User: What surface does this antibody Fv cover on its target, a TIR domain-containing protein from Chloroflexota?

Target sequence: MSKINRYVFVLWGERFEEAAAAIFVTELRKAGLLVKLVGLDSGHLSGANGLKLLPDLTLGQALLRATQAICVIFPCRSADIQPFNHDPRLREFIGQAQASGARFIIKSAAELEDFELGLCPMVYPEGEALLEFAAELAQVLSAMQ

Starting antibody: VH: DVQLQESGPSLVKPSQTLSLTCSVTGDSSTIEGWSWIRKFPGNRLEYMGYVLDGDTALYNPSLKSRISITRDTSKNQYYLDLNSVTTEDTATYYCANDLLDYWGQGTLVTVSA VL: DIVLTQSPATLSVTPGNSVSLSCRASQSVYSDLHWYQQKSHESPRLLIKAASTLVSGIPSRFSGSGSGTDFTLSINSVETEDFGMYFCQQDSSLPFTFGGGTKLEIK

In silico complex, binder last:
């Protein structure tokens, strides 16, 4: 039996936090983790400061993988996720990832409460502490493999 | 560069199980999952289902209890089993990767008495 | 299931002229719509991903536009090698679905 894929998902919409997204992606990939960028809309997404990144997967493609999620990261503000609060695709993805034991990493404590799924997310720090947080996260996730 | 090729019977009788193999050659190191798609007479395409590395599978609800997609990674082969076929299952069957950007050549399977 | 309706079913064109093919979704698929070409006796070939992103190696005469429910594939100055079937496909919602296709044929 070959290696079981264990995914880290970085989900974003318009006005995502570019520096946070880049730090999580680079630190976790550097640690050898399987990291997928998922746009909440796969089209022309710009970060809060105008940087455009191409996602790896659509949300539907990510949903196919949700039961193999070990971590889901939202490098964005609640206001930027709010347009998707009634999107059944995103609710299903979060529910499946939670049922699979994935950790949730968010910008602010209230960020995913509207989904009413009883999540226990971690809030990532701002500024210079973010790099160390991402490196420690990579160590924790690597130990789960 | 990756290449996919379907193989299996071209004729299957009603009520039998249709079994197809997808053989993968070339560099598939970046591919994480495998899909089966079929094209009916009249050019209608249907996504049948998908299997990830680690044996997680997801099937189109229209096929639910009839379909099984499995893999043998030591042989780099992926399999489709479709049970209890009828003439309505006559189609060209394709294997493809998870993102649907690599496709096999397709194999026509006819279901008739 | 999300229904993708392609029009016209058949489009006859003289080489050198330009054409537009339509795909309409029964509900929003955002930009998660992709275009494929399938020539006789060949497998589908991805042309455009995410509504408007041209796949590497595809000629620049192909372009895509649209979002939500209305999408267009445009071919500027059709060449003889472009004749065949064109399909749209959505991966916004499960199950993934395809349009019924548009046949592009020589006038």
């Amino acid at each position: 039996m070959s290696k079981i894929n264990r995914y880290v998902f970085v989900l974003w919409g318009e006005r995502f936090e570019e520096a946070a997204a880049a730090i999580f992606v680079t630190e976790l990939r550097k640690a050898g983790l399987l990291v997928k960028l998922v746009g909440l809309d796969s089209g022309h997404l710009s970060g809060a400061n105008g940087l455009k990144l191409l996602p790896d997967l659509t949300l539907g493609q990510a949903l196919l993988r949700a039961t193999q999620a070990i971590c889901v990261i939202f490098p964005c503000r609640s206001a930027d996720i709010q347009p998707f609060n009634h999107d059944p695709r995103l609710r299903e993805f979060i529910g499946q990832a939670q049922a699979s034991g994935a950790r949730f990493i968010i910008k602010s404590a209230a960020e995913l409460e509207d989904f009413e799924l009883g999540l226990c997310p971690m809030v990532y720090p701002e500024g210079e502490a973010l790099l160390e947080f991402a490196a420690e996260l990579a160590q924790v996730l690597s130990a789960m493999q | 560069d990756v290449q996919l090729q379907e193989s299996g019977p071209s004729l299957v009788k009603p009520s039998q199980t249709l079994s197809l193999t997808c053989s993968v050659t070339g560099d598939s190191s970046t591919i994480e999952g495998w899909s089966w798609i079929r094209k009916f007479p009249g050019n209608r395409l249907e996504y049948m289902g998908y299997v990830l590395d680690g044996d997680t599978a997801l099937y189109n609800p229209s096929l639910k209890s009839r379909i099984s997609i499995t893999r043998d990674t030591s042989k780099n082969q992926y399999y489709l089993d479709l049970n209890s076929v009828t003439t309505e299952d006559t189609a060209t069957y394709y294997c493809a990767n998870d993102l649907l950007d690599y496709w096999g050549q397709g194999t026509l399977v006819t279901v008739s008495a | 299931d999300i229904v993708l309706t392609q029009s016209p079913a058949t489009l006859s064109v003289t080489p050198g002229n330009s054409v537009s093919l339509s795909c309409r979704a029964s509900q929003s698929v955002y930009s998660d719509l992709h275009w494929y070409q399938q020539k006789s006796h060949e497998s589908p070939r991805l042309l455009i991903k995410a509504a408007s992103t041209l796949v590497s190696g595809i000629p620049s005469r192909f372009s895509g536009s649209g979002s939500g429910t209305d999408f267009t594939l445009s071919i500027n100055s059709v060449e003889t090698e472009d004749f065949g079937m064109y399909f749209c496909q959505q991966d916004s919602s499960l199950p993934f679905t395809f349009g019924g296709g548009t046949k592009l044929e020589i006038k």

Advisor: It covers a helical face bearing target Gln61, Leu64 and Arg65, the strand residues Tyr7 and Lys36, and a neighboring patch around Asp41, Ser42, Thr58 and Arg89. Numbering is sequential along each chain, not by an antibody scheme. All structures and binding effects here come from computation, not experiment.

User: What happens in the first trial, with heavy Glu32→Arg, heavy Gly54→Asp and light Ser92→Asn?

Advisor: The modelled interaction gets far weaker, and the antibody cannot be placed reliably. Heavy Glu32 forms salt bridges with target Lys36 and Arg65, so arginine there plausibly meets repulsion, though the other edits may contribute.

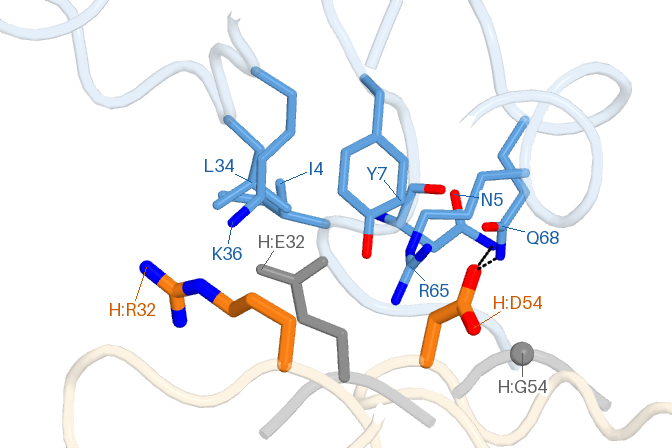
Heavy Glu32→Arg and Gly54→Asp near target Tyr7, Lys36 and Arg65, with old side chains gray, new ones orange and target residues blue. Each close-up shows one of several predicted models, with close polar atoms joined by dashes; the text follows the consensus of the predictions, so the two can differ.

User: And heavy Tyr50→Asp?

Advisor: This is predicted to strengthen binding, and the variant becomes the parent sequence, the base for further edits. Both side chains rest against target Leu64, but backbone hydrogen bonds appear elsewhere: heavy Asp98 to target Gln61, and light Asp91 and Ser92 to target Gly60. Removing the bulky ring may let the loops settle closer.

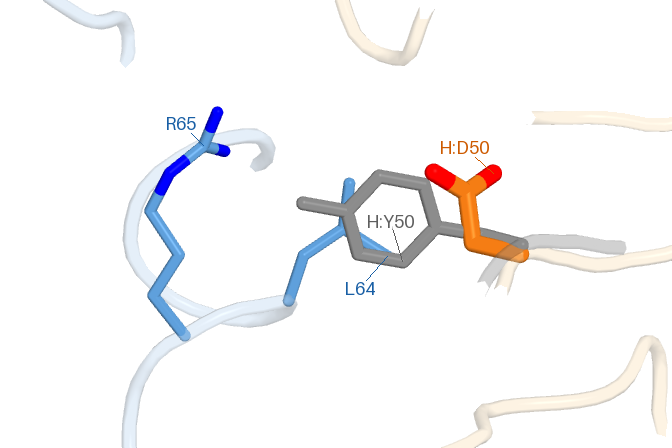
Heavy Tyr50→Asp beside target Leu64 and Arg65.

User: What about heavy Thr56→Ile, light Ser93→Ala and light Leu94→Phe?

Advisor: Together they are predicted to impair binding, so the parent sequence stays. Isoleucine trades threonine's hydrogen bond to target Gln68 for simple packing. Alanine still touches target Arg89, while phenylalanine keeps target Leu64 but loses Leu63. The recently gained bonds from heavy Asp98 and light Asp91 also disappear. No single edit can be blamed.

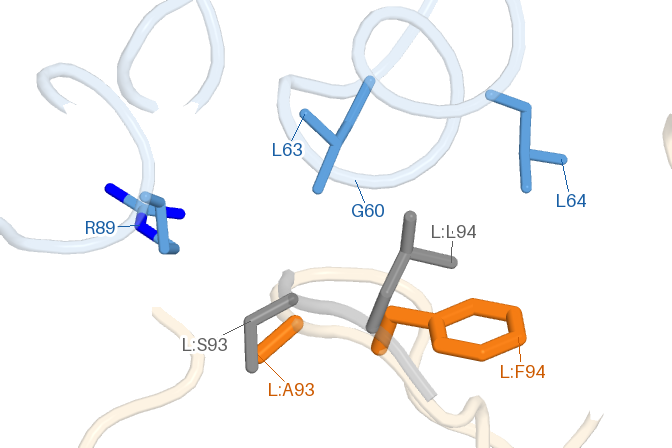
Light Leu94→Phe and Ser93→Ala near target Leu63, Leu64 and Arg89.

User: How do heavy Asp53→Gly and light Asp32→Asn fare?

Advisor: They are predicted to destabilize the complex severely, leaving its geometry uncertain. In the parent sequence, heavy Asp53 pairs with target Lys3 and light Asp32 with target Arg89. Neither neutral replacement can form a salt bridge, which may explain the loss.

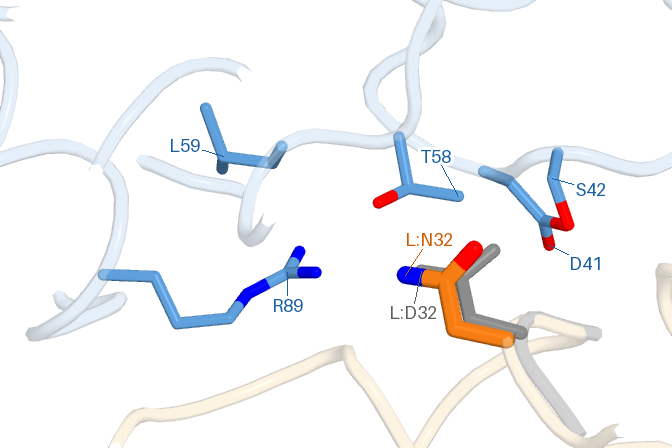
Light Asp32→Asn, overlaid on the parent sequence's pose, near target Asp41, Ser42 and Arg89.

User: What do heavy Asp98→Glu and light Tyr30→Ser do?

Advisor: The variant is much less likely to bind, by the model, and has no dependable placement. Glutamate keeps the charge that pairs with target Arg65 but lengthens its reach. Serine removes a ring lying against target Asp41, Phe84 and Arg89. Either could be costly.

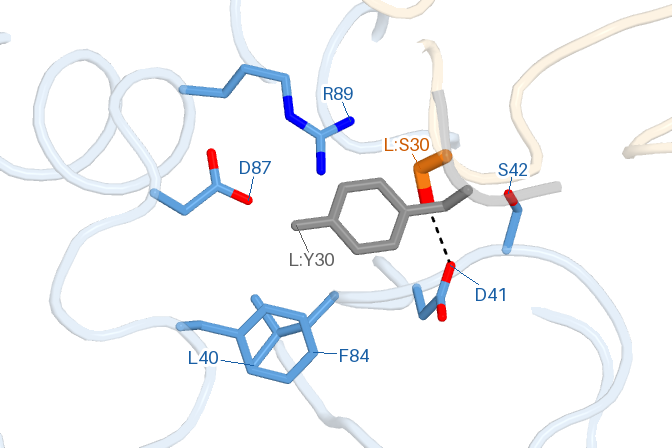
Light Tyr30→Ser near target Asp41, Phe84 and Arg89.

User: Suppose the edits are heavy Asp50→Glu, heavy Gly54→Asp and light Ser31→Ala.

Advisor: Predicted binding weakens sharply, with no trustworthy arrangement. Alanine lacks the hydroxyl that light Ser31 offers target Asp41, and glutamate adds length beside target Leu64. Heavy Gly54 bonds backbone to backbone with target Lys3, perhaps leaving little room. Both variants with aspartate there fare badly, but neither isolates it.

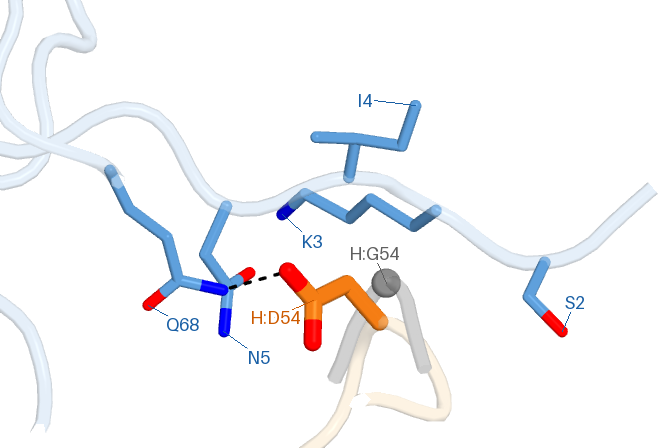
Heavy Gly54→Asp near target Lys3, Ile4 and Gln68.

User: And heavy Asp98→Leu alone?

Advisor: The modelled interaction becomes far weaker, and the docking is unresolved. Aspartate makes a salt bridge with target Arg65 and a backbone hydrogen bond to Gln61. Leucine cannot balance the arginine's charge, which suggests that this pairing matters.

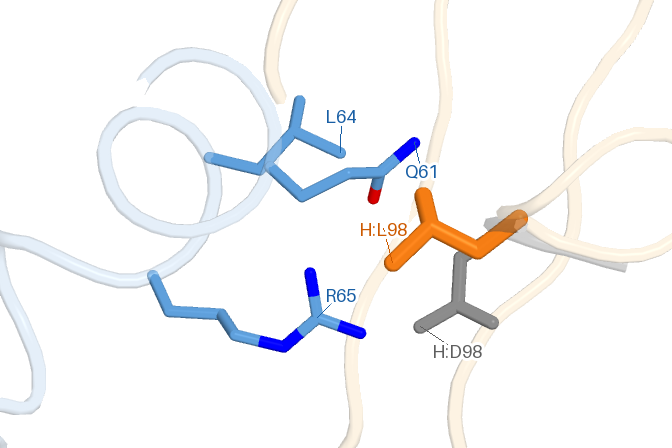
Heavy Asp98→Leu, overlaid on the parent sequence's pose, near target Gln61 and Arg65.

User: What follows from heavy Leu52→Asn and heavy Asp53→Gln?

Advisor: The pair is predicted to impair binding greatly, and no clear complex emerges. Heavy Leu52 lies against target Arg65, whose hydrocarbon stem may suit polar asparagine poorly. Glutamine also gives up the charge facing target Lys3.

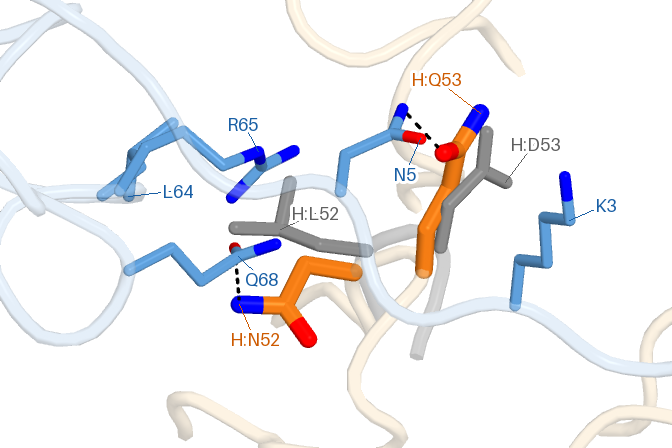
Heavy Asp53→Gln and Leu52→Asn near target Lys3, Arg65 and Gln68.

User: How about heavy Leu99→Tyr with light Ser93→Asp?

Advisor: By the model, binding becomes much less likely, and the new contacts are unknown. Tyrosine may crowd target Gln61, where leucine sits. Aspartate might be expected to suit target Arg89, which the serine touches, but any benefit is hidden here.

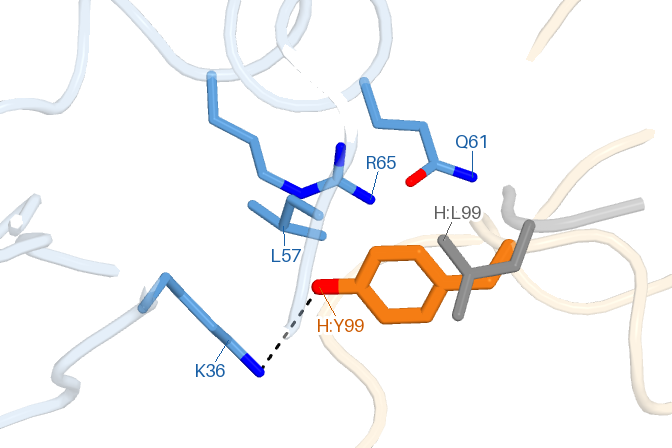
Heavy Leu99→Tyr near target Gln61 and Arg65.

User: And heavy Leu52→Phe, light Thr53→Val and light Phe96→Ile?

Advisor: A large destabilization is predicted, without a credible structure. Light Phe96 covers target Gly60, Gln61 and Leu64, a patch isoleucine may fill poorly, while the new heavy-chain ring could crowd target Arg65. Light Thr53 only grazes target His44, making it a less obvious cause.

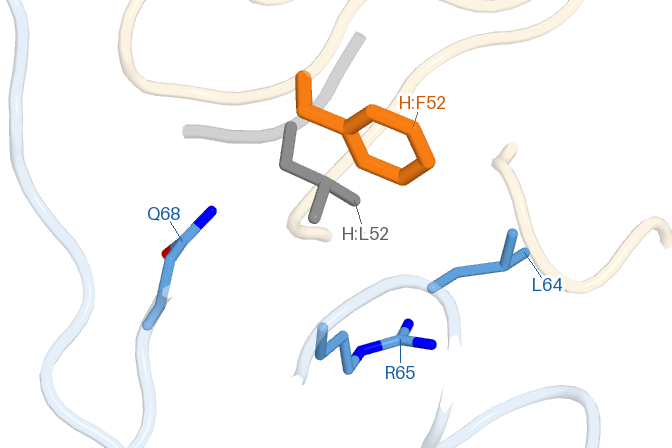
Heavy Leu52→Phe near target Leu64, Arg65 and Gln68.

User: What comes of heavy Leu52→Glu, light Tyr30→Phe and light Ser93→Glu?

Advisor: These are predicted to weaken binding drastically, and the fit is again undefined. The glutamates replace residues touching target Arg65 and Arg89, so a nearby opposite charge seems no guarantee of gain. Phenylalanine keeps tyrosine's ring but drops its hydroxyl. The effects cannot be separated.

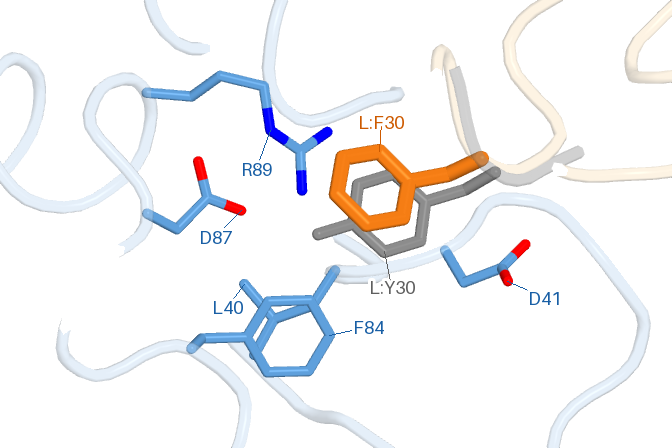
Light Tyr30→Phe, overlaid on the parent sequence's pose, near target Phe84, Asp87 and Arg89.

User: What about heavy Glu32→Asp, light Ser93→Trp and light Leu94→Phe?

Advisor: The modelled interaction gets much stronger, and all three edits enter the parent sequence. The shorter acid retains the hydrogen bond to target Tyr7 and the salt bridges to Lys36 and Arg65. Tryptophan spreads over target Pro88 as well as Arg89, plausibly burying more surface. Phenylalanine again touches target Leu64 without Leu63; it also appears in an unfavorable trial, so its own effect is unclear. The gain comes despite lost contacts at heavy Asp50, Gly54 and Leu99.

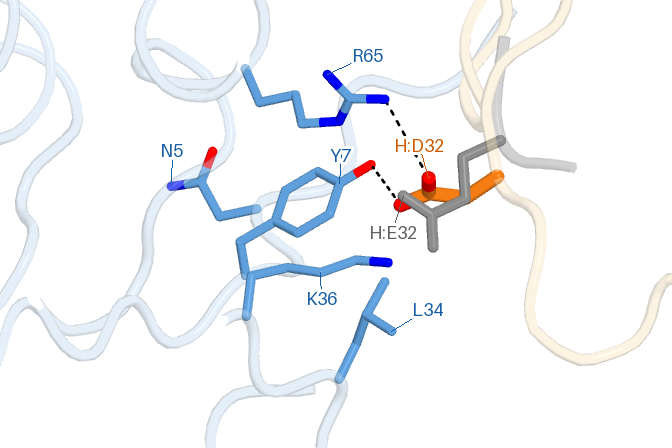
Heavy Glu32→Asp near target Tyr7, Lys36 and Arg65.

User: And heavy Asp50→Val with heavy Leu58→Ile?

Advisor: They are predicted to stabilize the complex, and both are carried forward. Valine, like the aspartate, only brushes target Leu64, and isoleucine preserves leucine's contact with it. Heavy Leu99 regains target Gln61, while heavy Thr56 loses its bond to target Gln68. Removing a charge beside a nonpolar residue may help, but the contacts give no clear explanation.

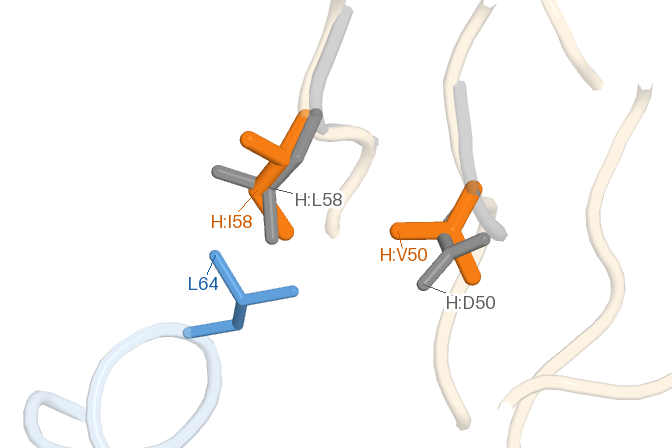
Heavy Leu58→Ile and Asp50→Val beside target Leu64.

User: What does light Asp91→Thr do?

Advisor: Predicted binding is essentially unchanged, and the parent sequence stands. Threonine keeps the backbone bond to target Thr58 and swaps a side-chain hydrogen bond to Gln61 for one to Thr58. Heavy Asp98 and Leu99 lose contacts with target Gln61. A small polar residue seems sufficient here.

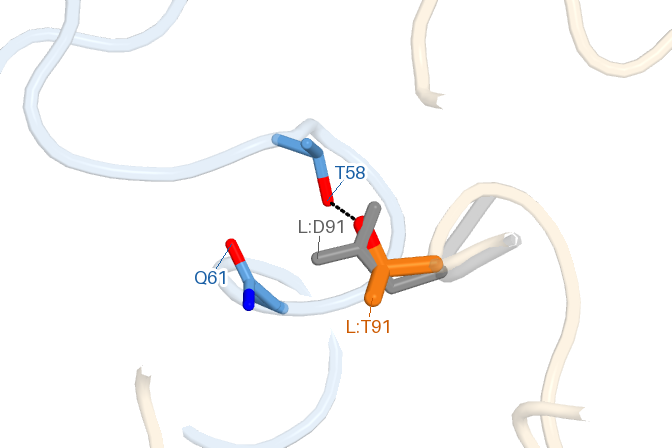
Light Asp91→Thr beside target Thr58 and Gln61.

User: How about heavy Asp53→Leu and light Tyr30→Met?

Advisor: The modelled interaction stays about level, so neither is adopted. Heavy position 53 now bonds to target Gln68 through its backbone, which leucine preserves. Methionine still covers target Asp41 and Phe84, though it loses Arg89 and the hydrogen bond to Asp87. Neither the acid nor the ring appears essential in this setting.

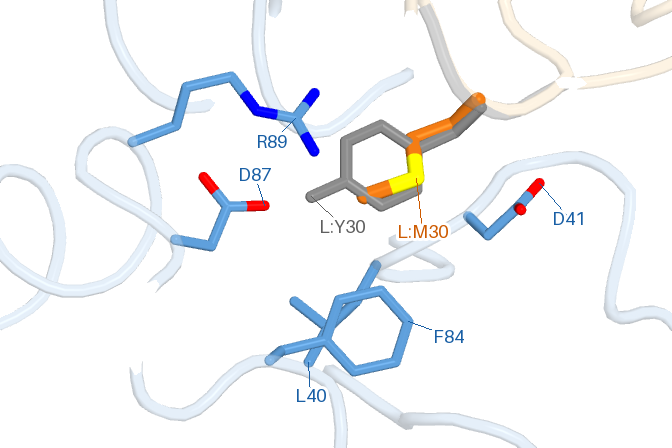
Light Tyr30→Met near target Asp41, Phe84, Asp87 and Arg89.

User: And light Asp32→Asn by itself?

Advisor: It is predicted to weaken binding and is not kept. Although asparagine removes a like charge near target Asp41, it loses the hydrogen bonds to Ser42 and reduces the Arg89 salt bridge to a hydrogen bond. Light Tyr30 also slips off target Asp41 and Phe84, while heavy Thr56 regains target Gln68. The acid's partners apparently outweigh its repulsion.

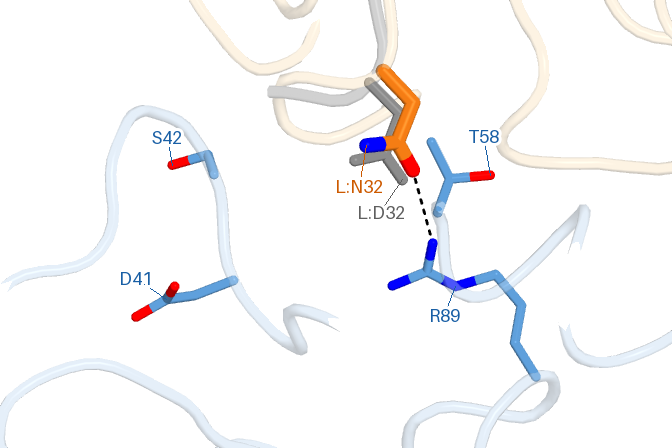
Light Asp32→Asn near target Asp41, Ser42, Thr58 and Arg89.

User: Which design is best overall?

Advisor: The one carrying heavy Glu32→Asp, Tyr50→Val and Leu58→Ile with light Ser93→Trp and Leu94→Phe. It is predicted to bind far more strongly than the start, with a confidently modelled interface.

Final antibody: VH: DVQLQESGPSLVKPSQTLSLTCSVTGDSSTIDGWSWIRKFPGNRLEYMGVVLDGDTAIYNPSLKSRISITRDTSKNQYYLDLNSVTTEDTATYYCANDLLDYWGQGTLVTVSA VL: DIVLTQSPATLSVTPGNSVSLSCRASQSVYSDLHWYQQKSHESPRLLIKAASTLVSGIPSRFSGSGSGTDFTLSINSVETEDFGMYFCQQDSWFPFTFGGGTKLEIK

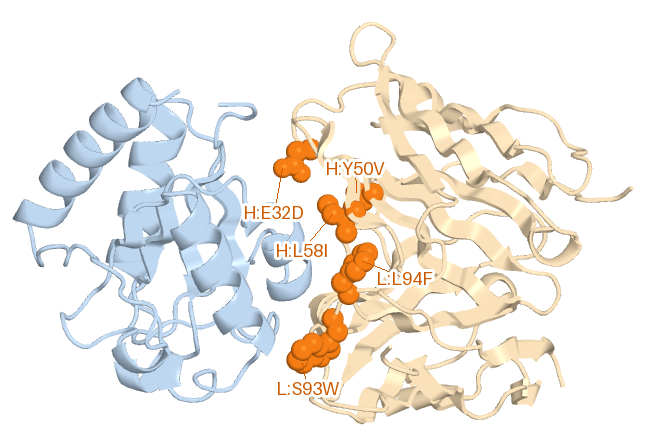
The final complex, with the target pale blue, the antibody pale orange and side chains that differ from the start as orange spheres.

User: What does this target want from a binder?

Advisor: The predictions favor acids facing its basic residues: heavy Asp32 at target Lys36 and Arg65, heavy Asp98 at Arg65, and light Asp32 at Arg89. Single edits support the latter two.

They also favor nonpolar cover for target Leu64, from heavy Leu52 and Ile58 and light Phe94 and Phe96, with a residue smaller than tyrosine at heavy 50. Light Trp93 over target Pro88 and Arg89 belongs to the largest predicted gain, though it shares that credit. Light 91 accepts aspartate or threonine, and light 30 tyrosine or, alongside heavy Leu53, methionine.

The clearest thing to avoid is neutralizing heavy Asp98 or light Asp32. On weaker evidence from combined edits, the predictions also discourage a positive charge at heavy 32, replacing heavy Leu52 or Gly54, and acids at light 93.